A binder for this site has to cover exposed hydrophobic side chains, satisfy a stretch of backbone hydrogen-bond partners and live beside charged residues, all at once. The target is a ribosomal protein L7Ae/L30e/S12e/Gadd45 domain-containing protein from an Acidobacteriota bacterium, and the binder is a nanobody. Every complex described here is a model, and every binding outcome is a prediction drawn from such models, not a measurement.

Target sequence: MTKDQAVASPETLFGFAVRARILLVGRDNIARARGRLHFVLVTEDLSANSRDEILEDFRHYPVVACYTSAELEKLLGVRNTKVVGFRKSTLAQSIYLALKEHRIHSPA

Starting nanobody: EVQLVESGGGLVQPGGSLRLSCAASGFTYSDILSSWVRQAPGKGLEWVSYIDVDGDTTNYADSVKGRFTISRDNSKNTLYLQMNSLRAEDTASYYCARLVLADPVVLVWGQGTLVTVSS

Folding the sequences together gives this model.
């Protein structure tokens, strides 16, 4: 008997995010999204000052803080990246739910 | 219990066509996303195609673009892969995989259907 389901790991969800092309990499691309993102992910290896700037710039999005830049490269294939936006989609919603323990900002 | 059953595989000549189906049974979960993946003999998994829950967004691996078409029929809870202009390198076991909104989110997949493209 083979198992035919499993809890989706973060690695699995992020693999789908890459294939579904819902990622926007970097502050400039995220700024150009004009409200079309479900949430923004920032890396844990940001300085406090840089995080504060990003939270101010993107206060209209939910924000999670998870992973280092190195871990993000392994998960998403993005290099030297500290901020990533996730376009509105049911997939982005599921990732946001899976990372609920890492949420650092929710807009009013 | 959630079950996915792939069907439609078989032996086909190069240039031929097949339509794969993936029927879901035993659940009323909200889909998040559906995809086809394949595994050629002795090789790793290769992602083939993606379709979102509404069917509005599709995506394909470069190796199949223009030849394969993913679709879904939500009234039948069924996912399809139309494969045209088949080549020997398309020989593989084809699996559907569905990401289902639950707490926690689960990935569901079937046992696969074998496609052999050979003279």
């Amino acid at each position: 008997m083979t198992k035919d389901q499993a809890v989706a790991s973060p690695e699995t969800l992020f693999g789908f995010a890459v294939r579904a092309r819902i990622l926007l990499v970097g502050r400039d691309n995220i700024a150009r999204a004009r409200g079309r993102l479900h949430f923004v992910l920032v890396t844990e290896d940001l300085s406090a000052n840089s995080r504060d700037e990003i939270l101010e710039d993107f206060r209209h999005y939910p924000v999670v803080a998870c992973y280092t830049s190195a871990e993000l490269e392994k998960l998403l294939g993005v290099r030297n990246t500290k901020v990533v936006g996730f376009r509105k989609s049911t997939l982005a919603q599921s990732i946001y739910l899976a990372l609920k323990e890492h949420r650092i900002h929710s807009p009013a | 219990e959630v079950q996915l059953v792939e069907s439609g595989g078989g032996l086909v000549q190069p240039g031929g066509s097949l339509r794969l189906s993936c029927a879901a049974s035993g659940f009323t979960y909200s889909d998040i996303l559906s995809s086809w993946v394949r595994q050629a003999p002795g090789k790793g998994l290769e992602w083939v195609s993606y379709i979102d829950v509404d069917g509005d967004t599709t995506n394909y691996a470069d190796s199949v673009k223009g030849r394969f078409t993913i679709s879904r029929d939500n009234s039948k809870n069924t996912l399809y892969l139309q494969m045209n202009s088949l080549r020997a390198e398309d020989t593989a076991s084809y699996y559907c995989a569905r990401l289902v909104l639950a707490d926690p989110v689960v990935l569901v997949w079937g046992q696969g259907t074998l496609v052999t493209v050979s003279s």

Numbering runs sequentially along each chain, not by an antibody scheme. The binder's V105 and L107 in CDR3, and framework W109, pair backbone to backbone with the target's A8, A6 and D4, in and beside a short strand. Binder L33, L99 and L107 gather around F16 on a target helix. CDR2 meets the target's R19 to R21, while CDR1 reaches the helix bearing T90 and S94. Each round mutates the parent sequence, meaning the best design so far.

Round 1 changes Y to R at position 50, in CDR2, and is predicted to decrease the binder's affinity greatly. The tyrosine rests against target A20, and the variant has no reliable pose. Arginine would bring positive charge near the target's R19 and R21, a plausible source of repulsion.

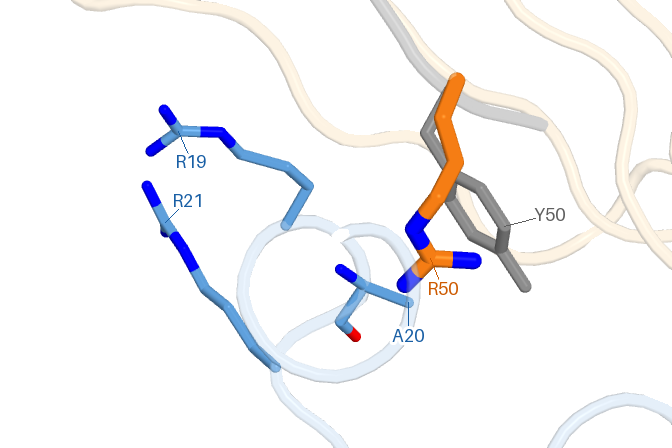
Y to R at position 50, overlaid on the parent pose near target R19, A20 and R21, with the old side chain gray, the new one orange and target residues blue. Throughout, dashed lines are the polar contacts of just the one model drawn; the description keeps to bonds found in a majority of the models.

Round 2, N to K at position 59 in CDR2, is predicted to be strongly affinity-reducing. The asparagine hydrogen bonds to target R21 and the backbone of target R19. Lysine cannot accept hydrogen bonds as an amide does and shares the arginines' charge, which may be why no convincing complex forms.

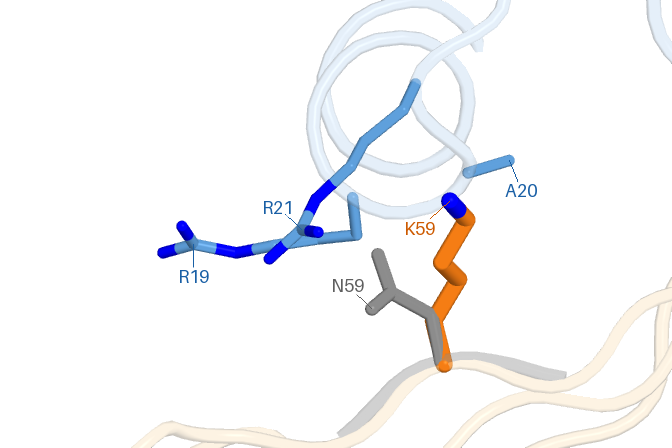
N to K at position 59, overlaid on the parent pose near target R19, A20 and R21.

Round 3 combines S to I at position 35, L to F at 99 and V to N at 105, and makes predicted binding much weaker. In the parent, S35 grazes target F16, L99 lies against target L13 and F16, and V105 covers target A8. Added bulk could crowd F16, and asparagine is polar for the A8 contact, but without a settled pose the cause stays open.

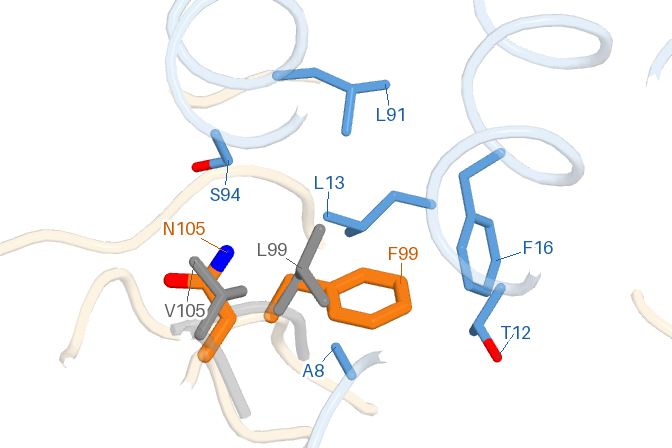
L to F at position 99 and V to N at 105, with target A8, L13 and F16.

In round 4, changing I to V at position 32, P to K at 104 and L to F at 107 sharply decreases the binder's expected affinity. The original residues touch target T90 and S94, V7, and F16, respectively. The variant cannot be placed with confidence, and no single mutation can be blamed.

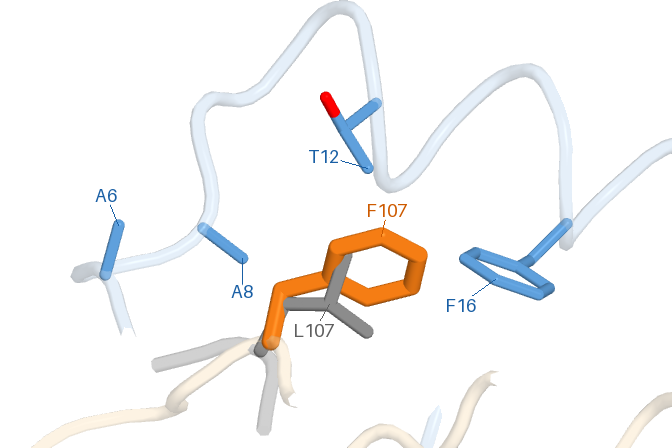
L to F at position 107, with target A6, A8, T12 and F16.

For round 5, with L to D at position 33, N to G at 59 and L to P at 107, the prediction is strongly affinity-reducing. No dependable pose emerges, and each mutation is suspect. Aspartate puts charge where leucine meets target F16 and L91, glycine deletes the amide that bonds to target R19 and R21, and proline has no backbone NH to offer target A6.

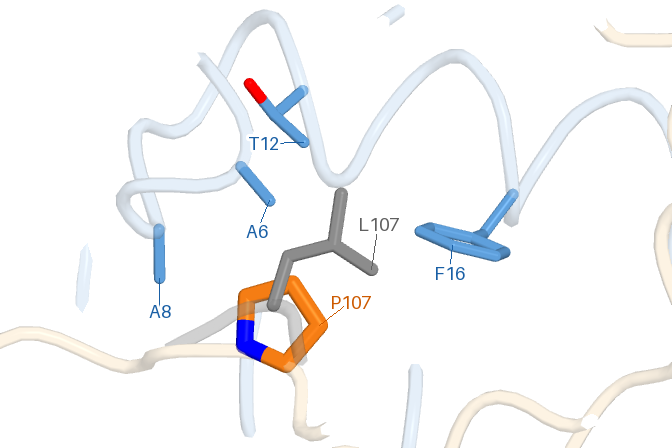
L to P at position 107, with target A6, A8, T12 and F16.

Round 6, L to Y at position 107, makes modelled binding weaker. The leucine pairs its backbone with target A6 while its side chain meets target F16, and the tyrosine variant has no trustworthy pose. Tyrosine can make the same backbone bond, so side-chain fit is the likelier problem.

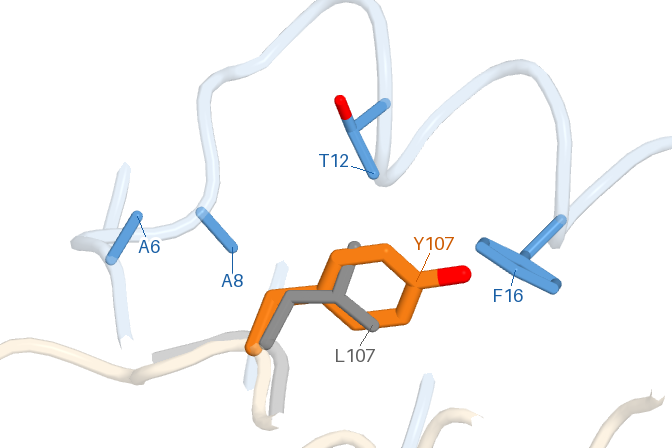
L to Y at position 107, with target A6, A8, T12 and F16.

In round 7, the change from P to L at position 104 decreases the binder's predicted affinity. Proline sits against target V7, and with leucine the placement becomes uncertain. Leucine is amply hydrophobic, so the loss may reflect proline's ability to hold CDR3 in shape.

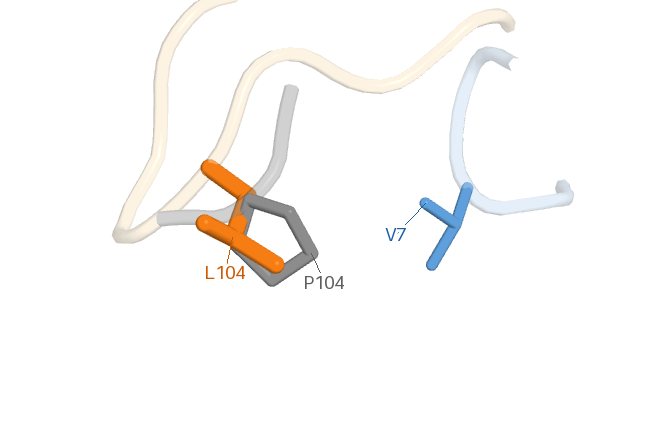
P to L at position 104, overlaid on the parent pose beside target V7.

Round 8 brings Y to H at position 50, V to I at 105 and L to S at 107, a set computed to be strongly affinity-reducing. The parent residues touch target A20, A8 and F16, respectively, and the variant finds no stable placement. Smaller, more polar side chains at 50 and 107 may leave hydrophobic surface uncovered.

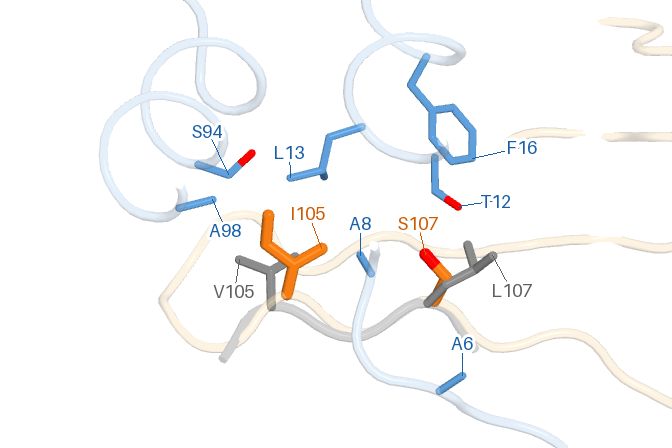
V to I at position 105 and L to S at 107, overlaid on the parent pose near target A6, A8 and F16.

Round 9, V to L at position 106 in CDR3, makes predicted binding stronger. Valine touches target A6, whereas the longer leucine reaches target V7, probably a more substantial hydrophobic partner. Binder S35 also settles against target F16, although L107 loses that contact and V108 leaves target Q5. L106 joins the parent sequence.

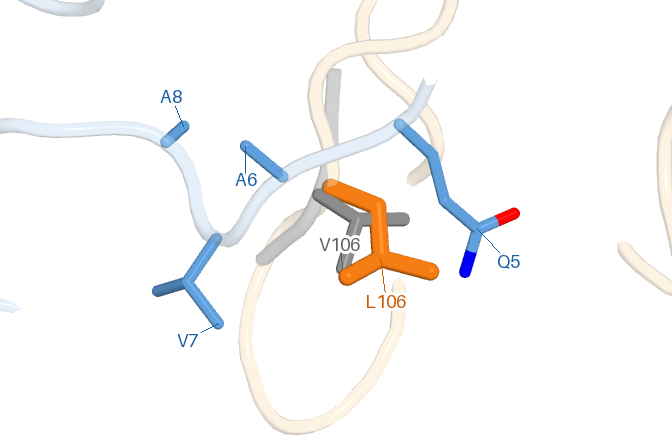
V to L at position 106, with target Q5, A6, V7 and A8.

In round 10, changing D to F at position 52, D to E at 54 and P to K at 104 is expected to decrease the binder's affinity. Neither CDR2 aspartate has a steady partner, while F52 reaches target A20 and L91, and E54 hydrogen bonds to target T90. K104 still touches target V7. However, binder N59 lets go of target R21 and S35 leaves target F16, so new contacts alone do not guarantee a gain.

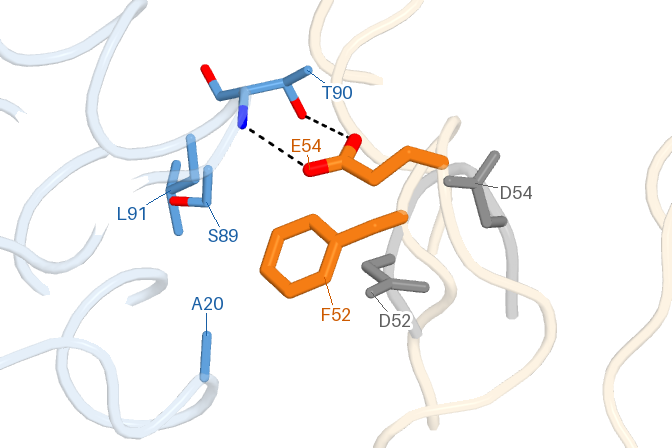
D to F at position 52 and D to E at 54, with target A20, S89, T90 and L91.

Round 11 takes I to V at position 32 with D to F at 52 and D to E at 54, and is predicted to be affinity-enhancing. The pose shifts. I32 has no steady contact in this parent, but V32 lies against target T90 and L91. F52 covers target R19 and A20, while E54 rests on target S89 and T90 and bonds to the T90 backbone. Binder W47 gains target F16 and D103 gains target L97, as L33 leaves target L91 and Y50 leaves target A20. The contrast with round 10 could come from adding V32, keeping P104 or both. All three mutations carry forward.

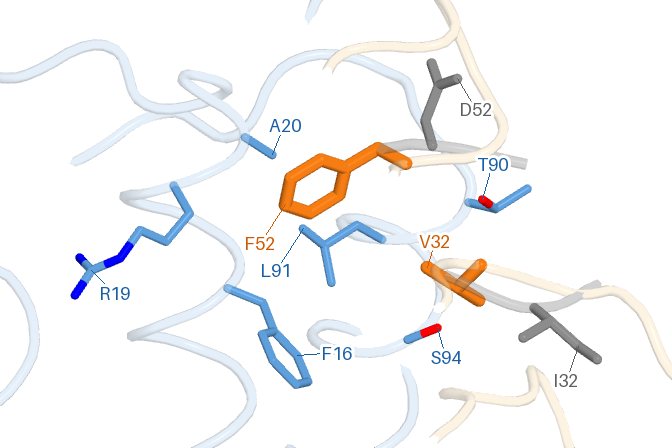
D to F at position 52 and I to V at 32, with target R19, A20, T90 and L91.

Round 12, with Y to H at position 50, F to M at 52 and L to R at 107, makes computed binding far weaker. Y50 now lies across target F16 and R19, F52 on target R19 and A20, and L107 is back on target F16. Giving up broad aromatic faces while placing charge beside F16 could explain the lack of a credible pose.

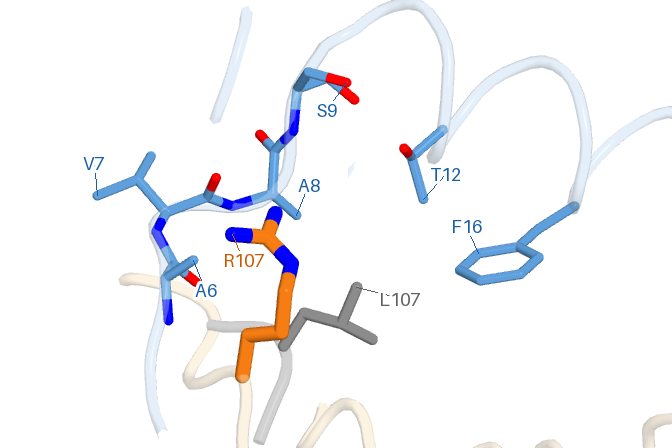
L to R at position 107, overlaid on the parent pose near target A6, A8, T12 and F16.

In round 13, changing L to A at position 99, D to N at 103 and P to D at 104 greatly decreases the binder's modelled affinity. The pose is unresolved. Alanine is probably too short to replace leucine on target L13 and F16, asparagine cannot keep D103's salt bridge to target K100, and aspartate brings charge beside target V7.

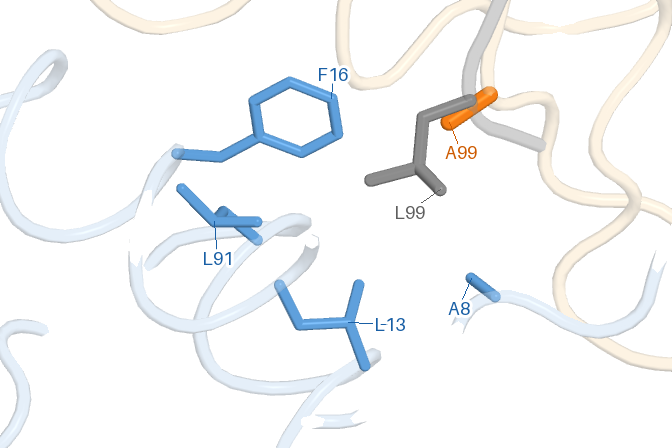
L to A at position 99, overlaid on the parent pose near target A8, L13, F16 and L91.

Round 14 introduces L to F at position 101, L to V at 107 and V to A at 108, and the prediction is strongly affinity-reducing. F101 extends leucine's contact with target Q93 and S94 to T90 and L97. V107 keeps the backbone bond to target A6 but touches target A8 instead of F16, and A108 only brushes target Q5, where valine sat firmly. The thinner CDR3 packing seems to outweigh whatever the ring adds.

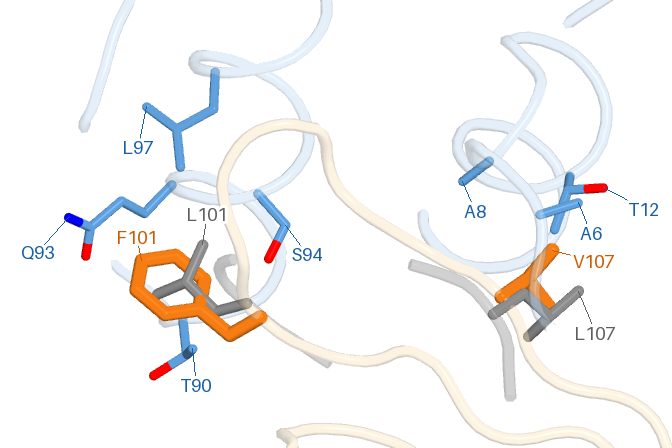
L to V at position 107 and L to F at 101, with target A6, A8, Q93, S94 and L97.

Round 15, with D to F at position 103, L to V at 107 and V to D at 108, makes expected binding much weaker. No reliable complex results. Possible costs are the lost salt bridge to target K100, a shorter reach toward target F16, and an acid placed on target Q5, next to the acidic D4.

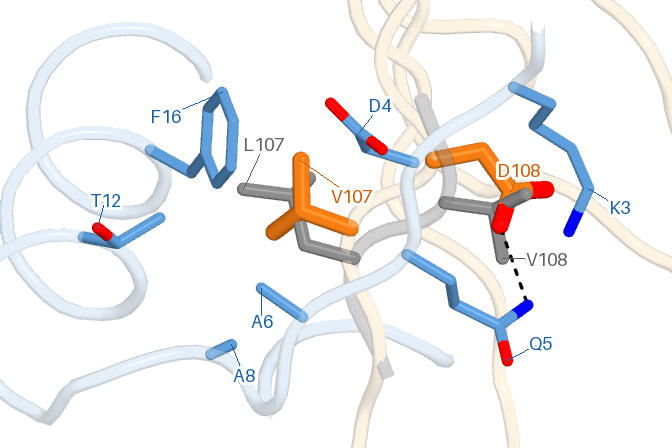
L to V at position 107 and V to D at 108, with target D4, Q5, A6 and F16.

In round 16, the change from P to K at position 104 decreases the binder's predicted affinity. Lysine only skims target V7, where proline sat closely, and neighboring D103 loses target L97 and its salt bridge to target K100. Binder V53 and E54 gain contact with target T90, apparently too little to compensate. As with leucine here, a looser loop is a reasonable inference.

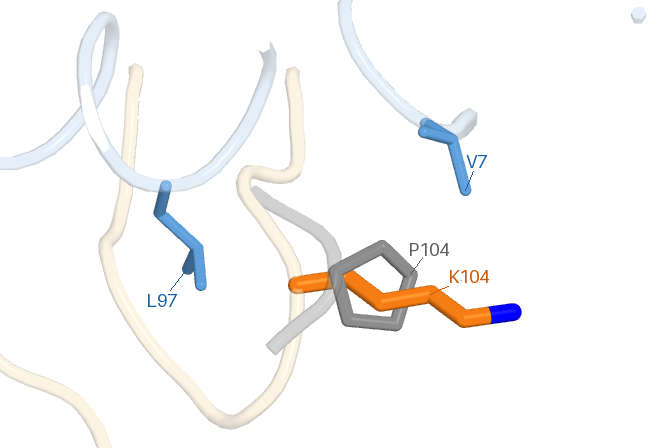
P to K at position 104, with target V7 and L97.

Round 17 combines S to R at position 30, T to S at 57 and P to K at 104, and is computed to be affinity-enhancing. S30 in CDR1 has no steady partner, while the long R30 hydrogen bonds to target Q93. Position 57 makes no steady contact before or after. K104 rests on target V7 and E54 gains a bond to target T90, though D103 again loses target L97 and K100, and L101 leaves target Q93. Since K104 alone is unfavorable, R30 is the likeliest source of the gain, but it is not tested alone. All three enter the parent sequence.

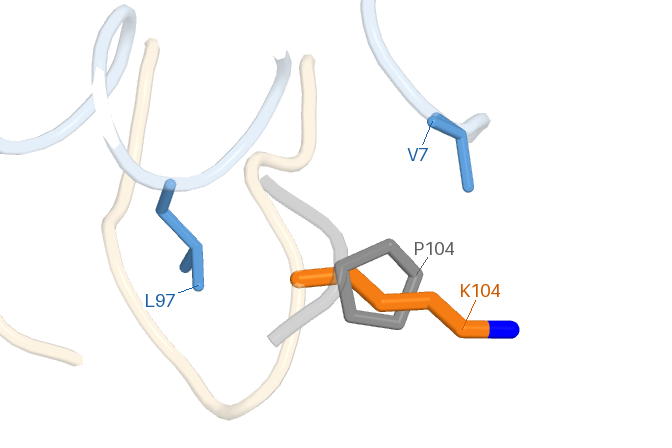
P to K at position 104, with target V7 and L97.

Round 18, with L to G at position 33, F to L at 52 and L to F at 107, makes predicted binding far weaker. Glycine all but abandons leucine's contact with target F16. L52 keeps target A20 but trades R19 for L91, and binder N59 stops resting on target R19. F107 retains target A6 and F16 and adds A8 and T12, so a ring can fit here, and the losses at 33 and 52 may matter more.

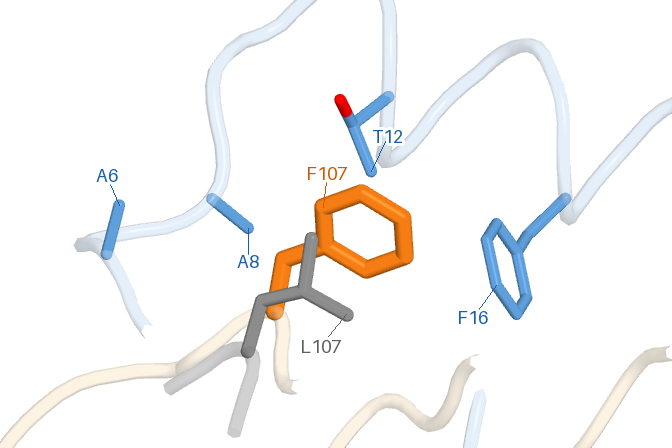
L to F at position 107, with target A6, A8, T12 and F16.

The best design overall comes from round 17. It carries R30, V32, F52, E54, S57, K104 and L106, has a confidently modelled interface, and is predicted to bind far better than the starting nanobody.

Final sequence: EVQLVESGGGLVQPGGSLRLSCAASGFTYRDVLSSWVRQAPGKGLEWVSYIFVEGDSTNYADSVKGRFTISRDNSKNTLYLQMNSLRAEDTASYYCARLVLADKVLLVWGQGTLVTVSS

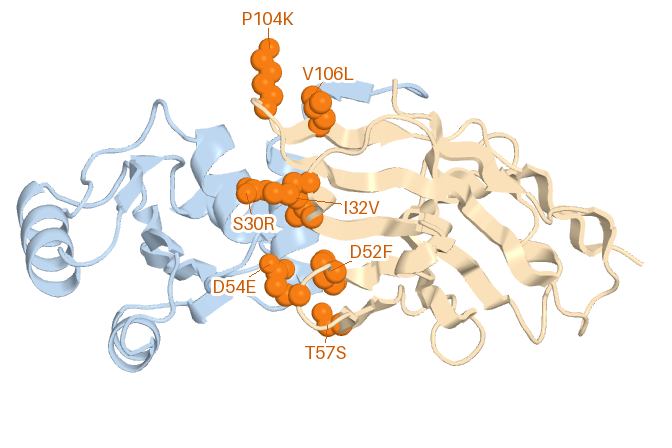
The final complex, with the target pale blue, the binder pale orange and side chains that differ from the start as orange spheres.

The predictions favor a binder that surrounds target F16 with hydrophobic side chains, here L33, W47, Y50, L99 and L107, while pairing the backbones of 105, 107 and 109 with target A8, A6 and D4. Leucine is preferred at 107, where every design with a replacement fares worse, though only tyrosine is tested alone. Leucine at 106 suits target V7. Around target R19 and A20, the models favor aromatic residues at 50 and 52 and an amide at 59. The target's S89 to Q93 region accommodates a compact valine at 32 and long hydrogen-bonding side chains at 54 and 30, although these gains appear only in combinations.

The predictions argue against positive charge at 50 or 59, beside the target's arginines, and against shrinking or charging the side chains around target F16. They also discourage replacing proline at 104 on its own, since lysine comes out ahead there only alongside the mutations at 30 and 57.